User: The target is the urease operon transcriptional activator from Oscillospiraceae.
Target sequence: MELHALGLNYSHDGSFDIRRPNGSGDNLLLIFKSSAVVRLHGREYSVSPDSAILYKKGTEQIYRACKGFYINHWLHFDCDDMLTRDYSLPYDTIFMLSDAEKTEDILSTISRLSLSESGRREDYIELMLRMLLIRLGEEYSLSKSGQPPRKRSHYADALERLRADIYSSPSGSRNIADMAKTLSVSPSHFQYLYTSRFGVSCYEDILCARMKNAEYYLLSTDMTVKNIAAVCGYENDVHFMRQFKRKYNMTPSQFRFKNKK
Starting nanobody, numbered sequentially: QVQLQESGGGLVQAGGSLRLSCAASGNISINAAMGWYRQAPGKERELVAGIAYNGLTRYADSVKGRFTISRDNAKNTVYLQMNSLKPEDTAVYYCAVSQDGGFANRPNYDYWGQGTQVTVSS

Predicted structure:
Amino acid sequence: MELHALGLNYSHDGSFDIRRPNGSGDNLLLIFKSSAVVRLHGREYSVSPDSAILYKKGTEQIYRACKGFYINHWLHFDCDDMLTRDYSLPYDTIFMLSDAEKTEDILSTISRLSLSESGRREDYIELMLRMLLIRLGEEYSLSKSGQPPRKRSHYADALERLRADIYSSPSGSRNIADMAKTLSVSPSHFQYLYTSRFGVSCYEDILCARMKNAEYYLLSTDMTVKNIAAVCGYENDVHFMRQFKRKYNMTPSQFRFKNKK
Amino acid sequence: QVQLQESGGGLVQAGGSLRLSCAASGNISINAAMGWYRQAPGKERELVAGIAYNGLTRYADSVKGRFTISRDNAKNTVYLQMNSLKPEDTAVYYCAVSQDGGFANRPNYDYWGQGTQVTVSS
């Protein structure tokens, strides 16, 4: 199996619309984190958050936002048909994830490995891709057994909107107390609800979203690091520098020099 | 919806340089990736270089150190600077856009240009 590319928590507006009548030339795994419409086998399906599909090579890939926002995880790779068969994981089939957190942990590990400089990076990614297929096969079996879907929390829609807002506008003022207040819960209960729903803290999502914007400005502009920190929502560049180095294992200036050609 | 126009191809002697340009028009996703693919006669189309919306780059092993991809987001234009050209680089070069922001070793982009011929003589 070979990893081509992945994206976690990719956020788009309501105009998002993918139309690949002959597919992507590889396998594509989608995990929807917002409602969407998928065209499959000549029919359109409304899918809910935490729906998944693994596309076979050559299958049409037609999917779009159906609300004012869209967020997903996606993985482009060359899948092993023998392993998917052995794990009873079908191609071109929409199914619900009963526990998306475990699947997302595997994807997050693959993402970190893809940025590593380890000499064994490709071996680790291969193992993690196998774990992903096993996990998805288990999730499919659970969905097929007639197990009732996990009951949606009273707060599910509000939490999903908050997460989409974090990834589309990360530089704004973001504090736990204000977000908890919009849901009429305590800050500690908000942190519990958010982490239970998404498998990561709200603070970590804000940091990741801000770091994605920092990458964009570092590579697409000649802005100073200080100005980039400010537009990414940092009051001072010392905090920005520390968090960037923690995420990328290098300074913003080193990152720009290495990647901006 | 999205139209791609390549330019800068042509005939060049081995060791020479060319710069390809691709201008995109239309509605491009805020997370779109752009790239260059090439196809030699009788071969499959292959990735040459890709650049994400955040500027992260990927190169085929055969072109690393010789080719440089760059992007002007204000003009929706991607460039491929090709130095130290070899006869093996002879191909039709295609510009591509991926709306989901991914690119791969194989053709999986949403929009393609018509292609521009690059010929490297010995």
């Amino acid at each position: 199996m070979e990893l081509h590319a992945l994206g976690l928590n990719y956020s788009h507006d309501g105009s998002f619309d993918i139309r690949r009548p002959n597919g992507s030339g590889d396998n594509l795994l989608l995990i929807f984190k917002s409602s969407a419409v998928v065209r499959l086998h000549g029919r359109e399906y409304s899918v809910s958050p935490d729906s998944a599909i693994l596309y076979k090579k050559g299958t049409e890939q037609i999917y779009r936002a159906c609300k004012g926002f869209y967020i997903n995880h996606w993985l482009h790779f060359d899948c092993d048909d023998m392993l998917t068969r052995d794990y009873s994981l079908p191609y071109d089939t929409i199914f619900m994830l009963s526990d998306a957190e475990k699947t997302e942990d595997i994807l997050s590990t693959i993402s970190r490995l893809s940025l590593s400089e380890s000499g064994r990076r490709e071996d680790y990614i291969e193992l993690m891709l196998r774990m992903l297929l096993i996990r998805l096969g288990e999730e499919y079996s659970l969905s097929k057994s007639g197990q009732p879907p996990r009951k949606r929390s009273h707060y599910a829609d509000a939490l999903e909107r908050l997460r989409a807002d974090i990834y589309s506008s990360p530089s704004g003022s973001r504090n736990i107390a204000d977000m908890a207040k919009t849901l009429s819960v305590s800050p500690s209960h908000f942190q519990y609800l958010y982490t239970s729903r998404f498998g990561v803290s709200c603070y970590e999502d804000i940091l990741c979203a801000r770091m994605k914007n920092a990458e964009y400005y570092l590579l697409s502009t000649d802005m100073t690091v200080k100005n980039i920190a400010a537009v990414c929502g940092y009051e001072n560049d010392v905090h920005f520098m520390r968090q960037f180095k923690r995420k990328y294992n290098m300074t913003p200036s080193q990152f720009r020099f290495k990647n901006k050609k | 919806q999205v139209q791609l126009q390549e330019s800068g191809g042509g005939l060049v002697q081995a060791g020479g340089s060319l710069r390809l340009s691709c201008a995109a028009s239309g509605n491009i996703s805020i997370n779109a990736a752009m790239g260059w693919y090439r196809q030699a006669p009788g071969k499959e189309r292959e990735l040459v270089a890709g650049i994400a919306y955040n500027g992260l780059t990927r190169y085929a092993d055969s072109v690393k150190g010789r080719f440089t991809i760059s992007r002007d987001n204000a003009k929706n234009t991607v460039y491929l600077q090709m130095n130290s050209l070899k006869p093996e680089d002879t191909a039709v070069y295609y510009c591509a856009v991926s709306q989901d922001g991914g690119f791969a070793n194989r053709p999986n982009y949403d929009y393609w240009g018509q292609g521009t011929q690059v010929t490297v003589s010995s």
All structures and binding outcomes here are computed predictions, not measurements.

State whether Q99L is predicted to be favourable or unfavourable for binding.

Advisor: Favourable. In the binder's CDR3, Gln99 only grazes target His12, Phe16 and Ile18. Leucine packs against Ile18, probably a better partner for a hydrocarbon side chain than for an amide. This variant becomes the template for the next step.

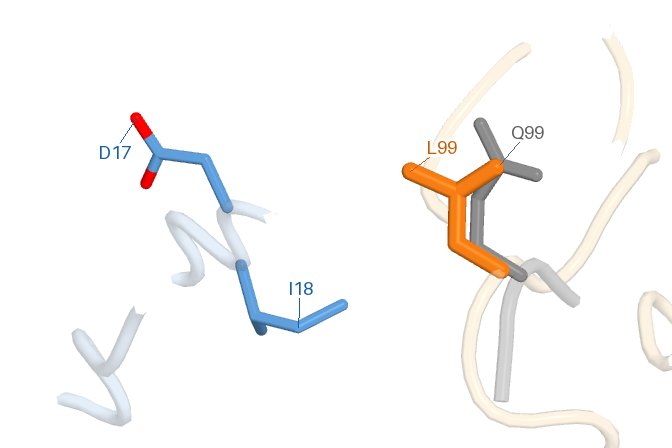
Q99L beside target Asp17 and Ile18, with the old side chain gray, the new one orange and target residues blue. Throughout, dashed lines are the polar contacts of just the one model drawn; the description keeps to bonds found in a majority of the models.

User: Is N54D expected to enhance binding?

Advisor: No, it reduces predicted binding. Asn54 in the binder's CDR2 packs against target Glu215 and hydrogen-bonds to it. The aspartate variant has no reliable pose, plausibly because a hydrogen-bond donor gives way to a charge that repels the glutamate. Asn54 stays.

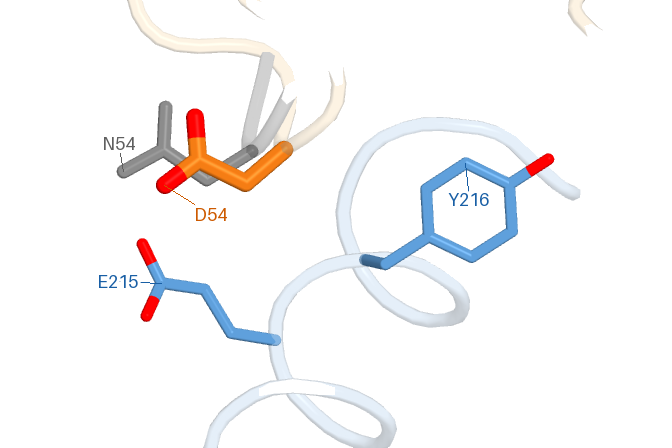
N54D overlaid on the earlier pose, near target Glu215 and Tyr216.

User: Give a predicted verdict on G101Y: tighter, looser or the same?

Advisor: Much looser. Gly101 in CDR3 lightly brushes target Tyr10 and Trp74. With tyrosine, no dependable pose emerges; the ring may simply have no room. The template keeps glycine.

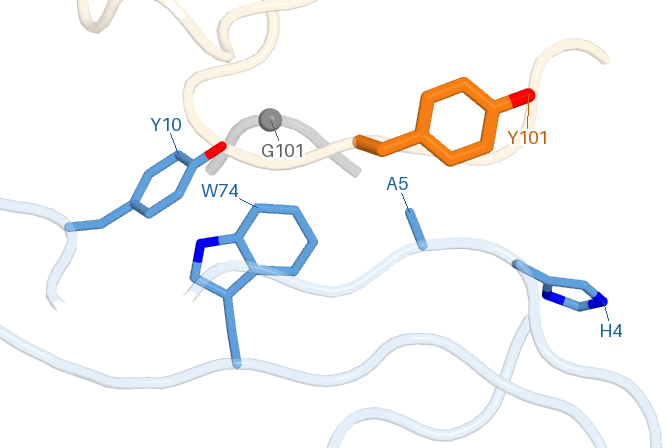
G101Y with target His4, Ala5, Tyr10 and Trp74.

User: Does R106Q compromise modelled binding relative to the template?

Advisor: Yes, it does. The template's CDR3 Arg106 hardly meets target Ser24, whereas glutamine packs against target Gly25 and hydrogen-bonds to its backbone. Binder Ser29 also gains a hydrogen bond to target His12. These contacts don't explain the decline, and Arg106 remains.

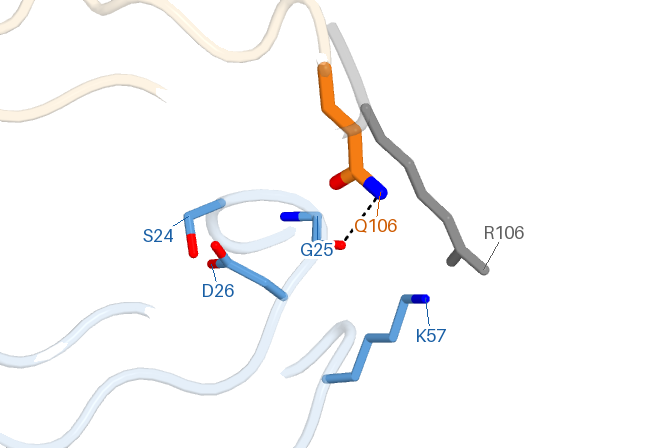
R106Q with target Ser24, Gly25, Asp26 and Lys57.

User: Is P107G favourable or unfavourable in the predictions?

Advisor: Strongly favourable. Pro107 in CDR3 has no consistent target contact, while glycine's backbone hydrogen-bonds to target Arg20. Elsewhere, binder Leu56 and Phe103 gain packing against target Leu115 and Ala5 respectively, and framework Asn73 gains a backbone hydrogen bond to target Tyr216. Removing proline's rigid ring probably lets the loop settle and the whole binder seat better. The template now carries Q99L and P107G.

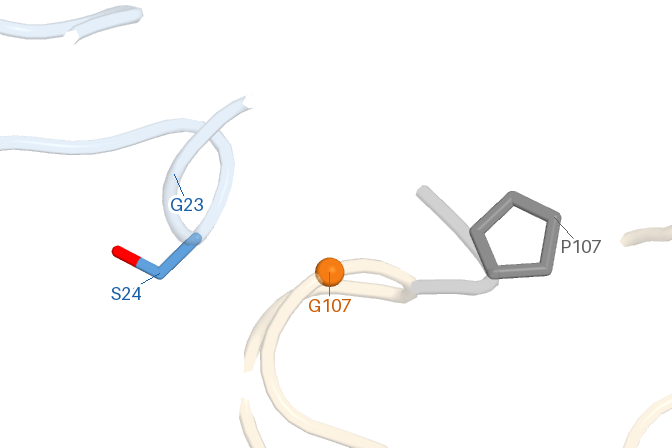
P107G near target Gly23 and Ser24, with the old binder overlaid on the new pose.

User: On this template, is N54D predicted to enhance binding?

Advisor: No, it greatly reduces it. Here binder Asn54 engages target Glu215 as before and shares a backbone hydrogen bond with target Tyr216. Aspartate only skims those residues and target Leu219, and binder Leu56 loses its packing on Leu219. Charge repulsion would account for both results at this position. Asn54 is retained.

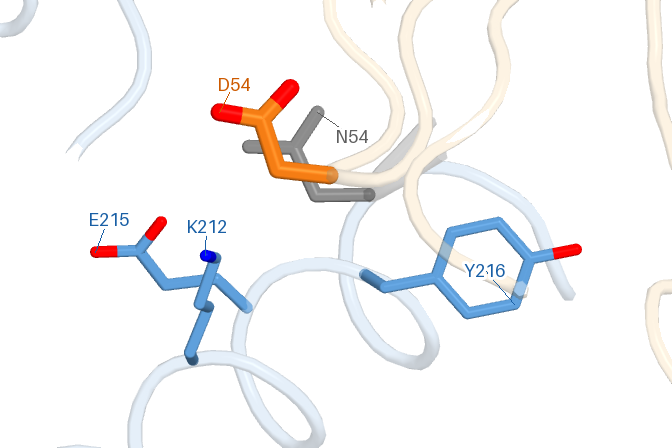
N54D with target Lys212, Glu215 and Tyr216.

User: What is the modelled verdict on N105R: tighter, looser or the same?

Advisor: Far looser. Asn105 in CDR3 hydrogen-bonds to target His4 and Asp26. Arginine trades these for a salt bridge with target Glu2, while binder Leu56, Asn73 and Phe103 lose contacts. The new charge pair apparently cannot replace a short, well-placed amide, so the change is dropped.

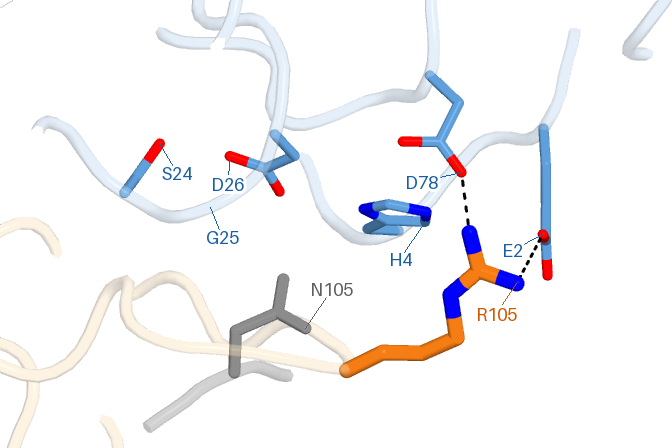
N105R with target Glu2, His4, Asp26 and neighbours.

User: Is G102A expected to compromise binding?

Advisor: Yes, severely. Gly102 in CDR3 makes only slight contact with target Trp74 and His76. Alanine packs against both, but the Leu56, Asn73 and Phe103 contacts that the binder gained with P107G disappear. Even a methyl group may wedge the loop out of position. Gly102 stays.

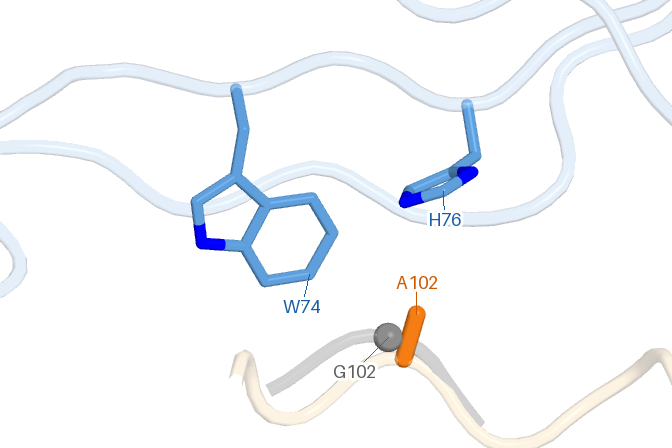
G102A beside target Trp74 and His76.

User: State whether L99F is computed to be favourable or unfavourable.

Advisor: Very unfavourable. Binder Leu99 packs against target Ile18, but the phenylalanine variant yields no trustworthy pose. Taken with the glutamine result, this suggests a site suited to a medium-sized aliphatic group, with little room for a ring. Leucine remains.

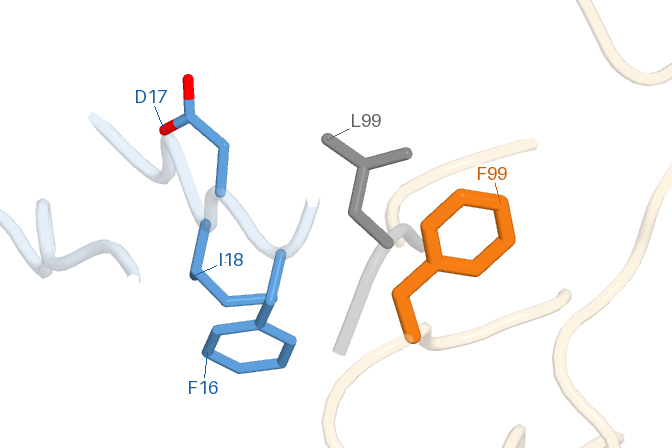
L99F beside target Phe16, Asp17 and Ile18.

User: Does the N105Y variant enhance predicted binding?

Advisor: No, it reduces it sharply. Tyrosine gives up binder Asn105's hydrogen bonds to target His4 and Asp26, and scarcely reaches His4. The pose moves, and CDR2 loses contacts with target Lys212, Glu215 and Leu115. Like arginine, tyrosine is probably too large to take the amide's place. The template is unchanged.

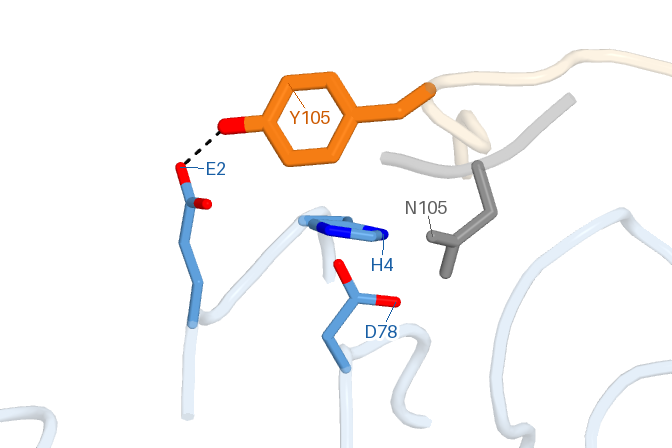
N105Y near target Glu2, His4 and Asp78, with the old binder overlaid on the new pose.

User: Should G107T bind tighter, looser or the same in the model?

Advisor: Much looser. Threonine packs against target Asp26 and hydrogen-bonds to it, replacing binder Gly107's backbone bond to target Arg20. Binder Leu56, Asn73 and Asn105 also lose contacts. Since both proline and threonine fare worse, the loop likely needs glycine's small size or backbone freedom. Gly107 is kept.

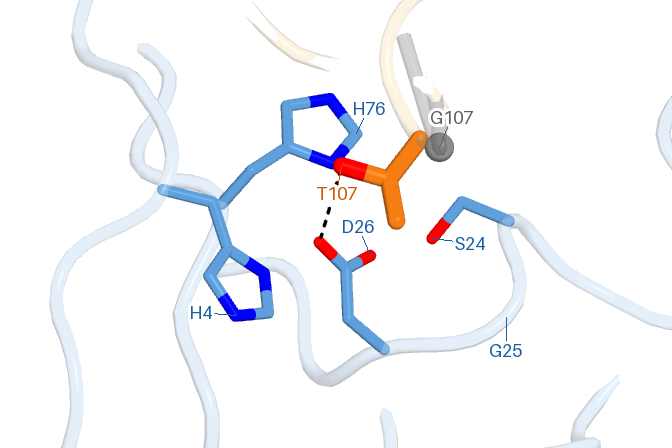
G107T near target Ser24, Gly25 and Asp26, with the old binder overlaid on the new pose.

User: Does F103I compromise predicted binding relative to the template?

Advisor: Yes, it weakens it. Phe103 in CDR3 rests against target Ala5, whereas isoleucine finds no lasting contact, perhaps for lack of reach. Binder Asn105 loses its hydrogen bond to target His4, and binder Asn73 bonds to target Tyr216 through its side chain instead of its backbone. Phe103 stays.

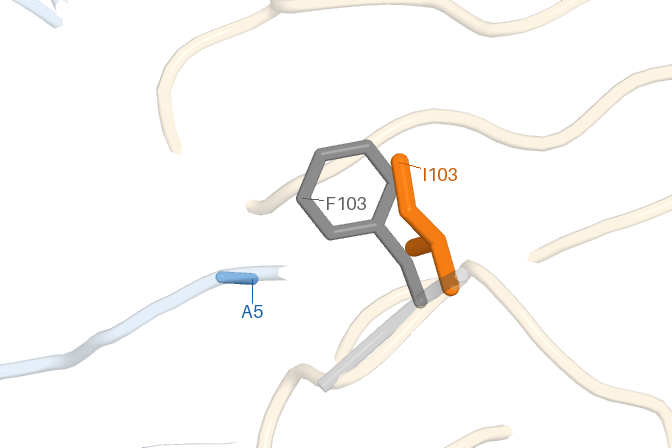
F103I beside target Ala5.

User: Is N31V expected to be favourable or unfavourable for binding?

Advisor: Highly unfavourable. Asn31 in CDR1 packs against target Tyr10 and hydrogen-bonds to the backbone of target Ser11; valine holds neither contact. Binder Ile30, Ala32 and Asp100 gain packing, but Tyr53, Asn54 and Leu56 in CDR2 lose contacts. The amide seems to anchor the binder in a way valine cannot, and the template retains it.

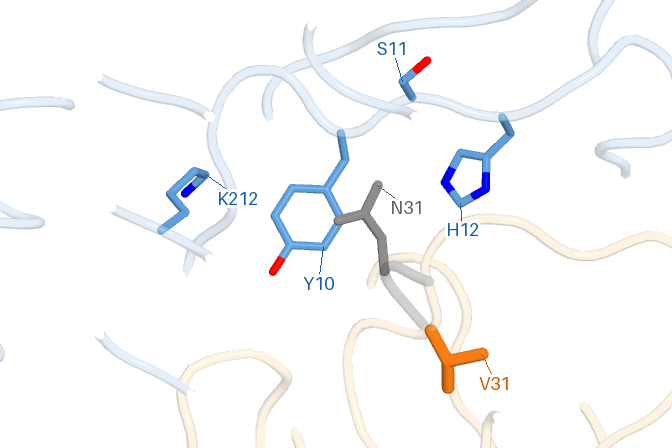
N31V with target Tyr10, Ser11, His12 and Lys212.

User: Is D110R predicted to enhance binding?

Advisor: No, it reduces it substantially. Asp110 in CDR3 forms a salt bridge with target Arg20. Arginine instead hydrogen-bonds to the backbone of target Asp17 and lies near the like-charged target Arg19. The binder repositions, its Ile30 gaining packing on target Tyr216 while its Asn31, Asn54 and Leu56 lose contacts. Reversing the charge beside these arginines is the likely cause. Asp110 stays.

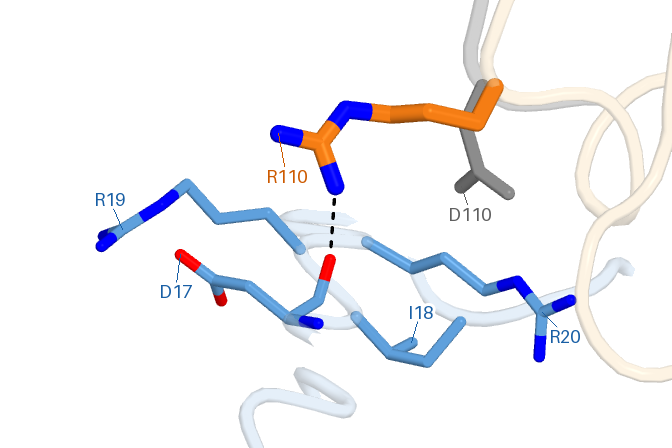
D110R with target Asp17, Ile18, Arg19 and Arg20.

User: Which design is best overall, and what does this target want?

Advisor: The template with Q99L and P107G is predicted to bind far better than the start, with moderate confidence in its interface.
Final sequence: QVQLQESGGGLVQAGGSLRLSCAASGNISINAAMGWYRQAPGKERELVAGIAYNGLTRYADSVKGRFTISRDNAKNTVYLQMNSLKPEDTAVYYCAVSLDGGFANRGNYDYWGQGTQVTVSS

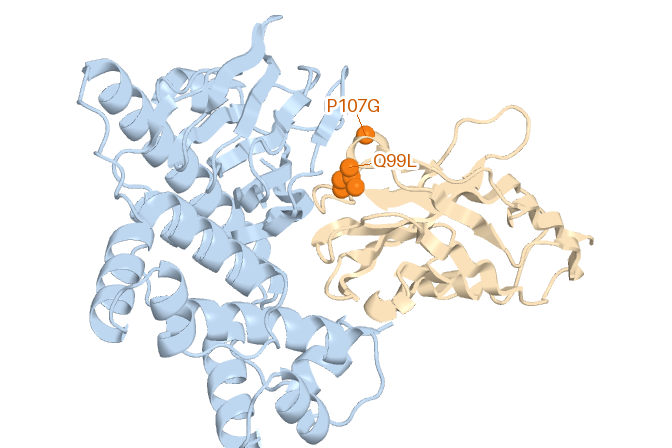
The final complex, with the target pale blue, the binder pale orange and the changed side chains as orange spheres.

The predictions favour a binder spanning the target's strands and nearby helices. In CDR3, they prefer leucine at 99 against target Ile18, phenylalanine at 103 against target Ala5, and glycines at 101, 102 and 107. Target Arg20 pairs with binder Asp110 and Asp100, though the latter is never varied.

Short, neutral amides are favoured at binder 31 for target Tyr10 and Ser11, at 105 for target His4 and Asp26, and at 54 for target Glu215. Binder Tyr53, Leu56 and Asn73 add contacts with the helices, and arginine is preferred to glutamine at 106 for unclear reasons.

The predictions argue against like charges beside target Glu215 or Arg20, extra bulk at binder 99 or 105, and filling in the CDR3 glycines. A new local contact tends not to pay when contacts elsewhere are lost.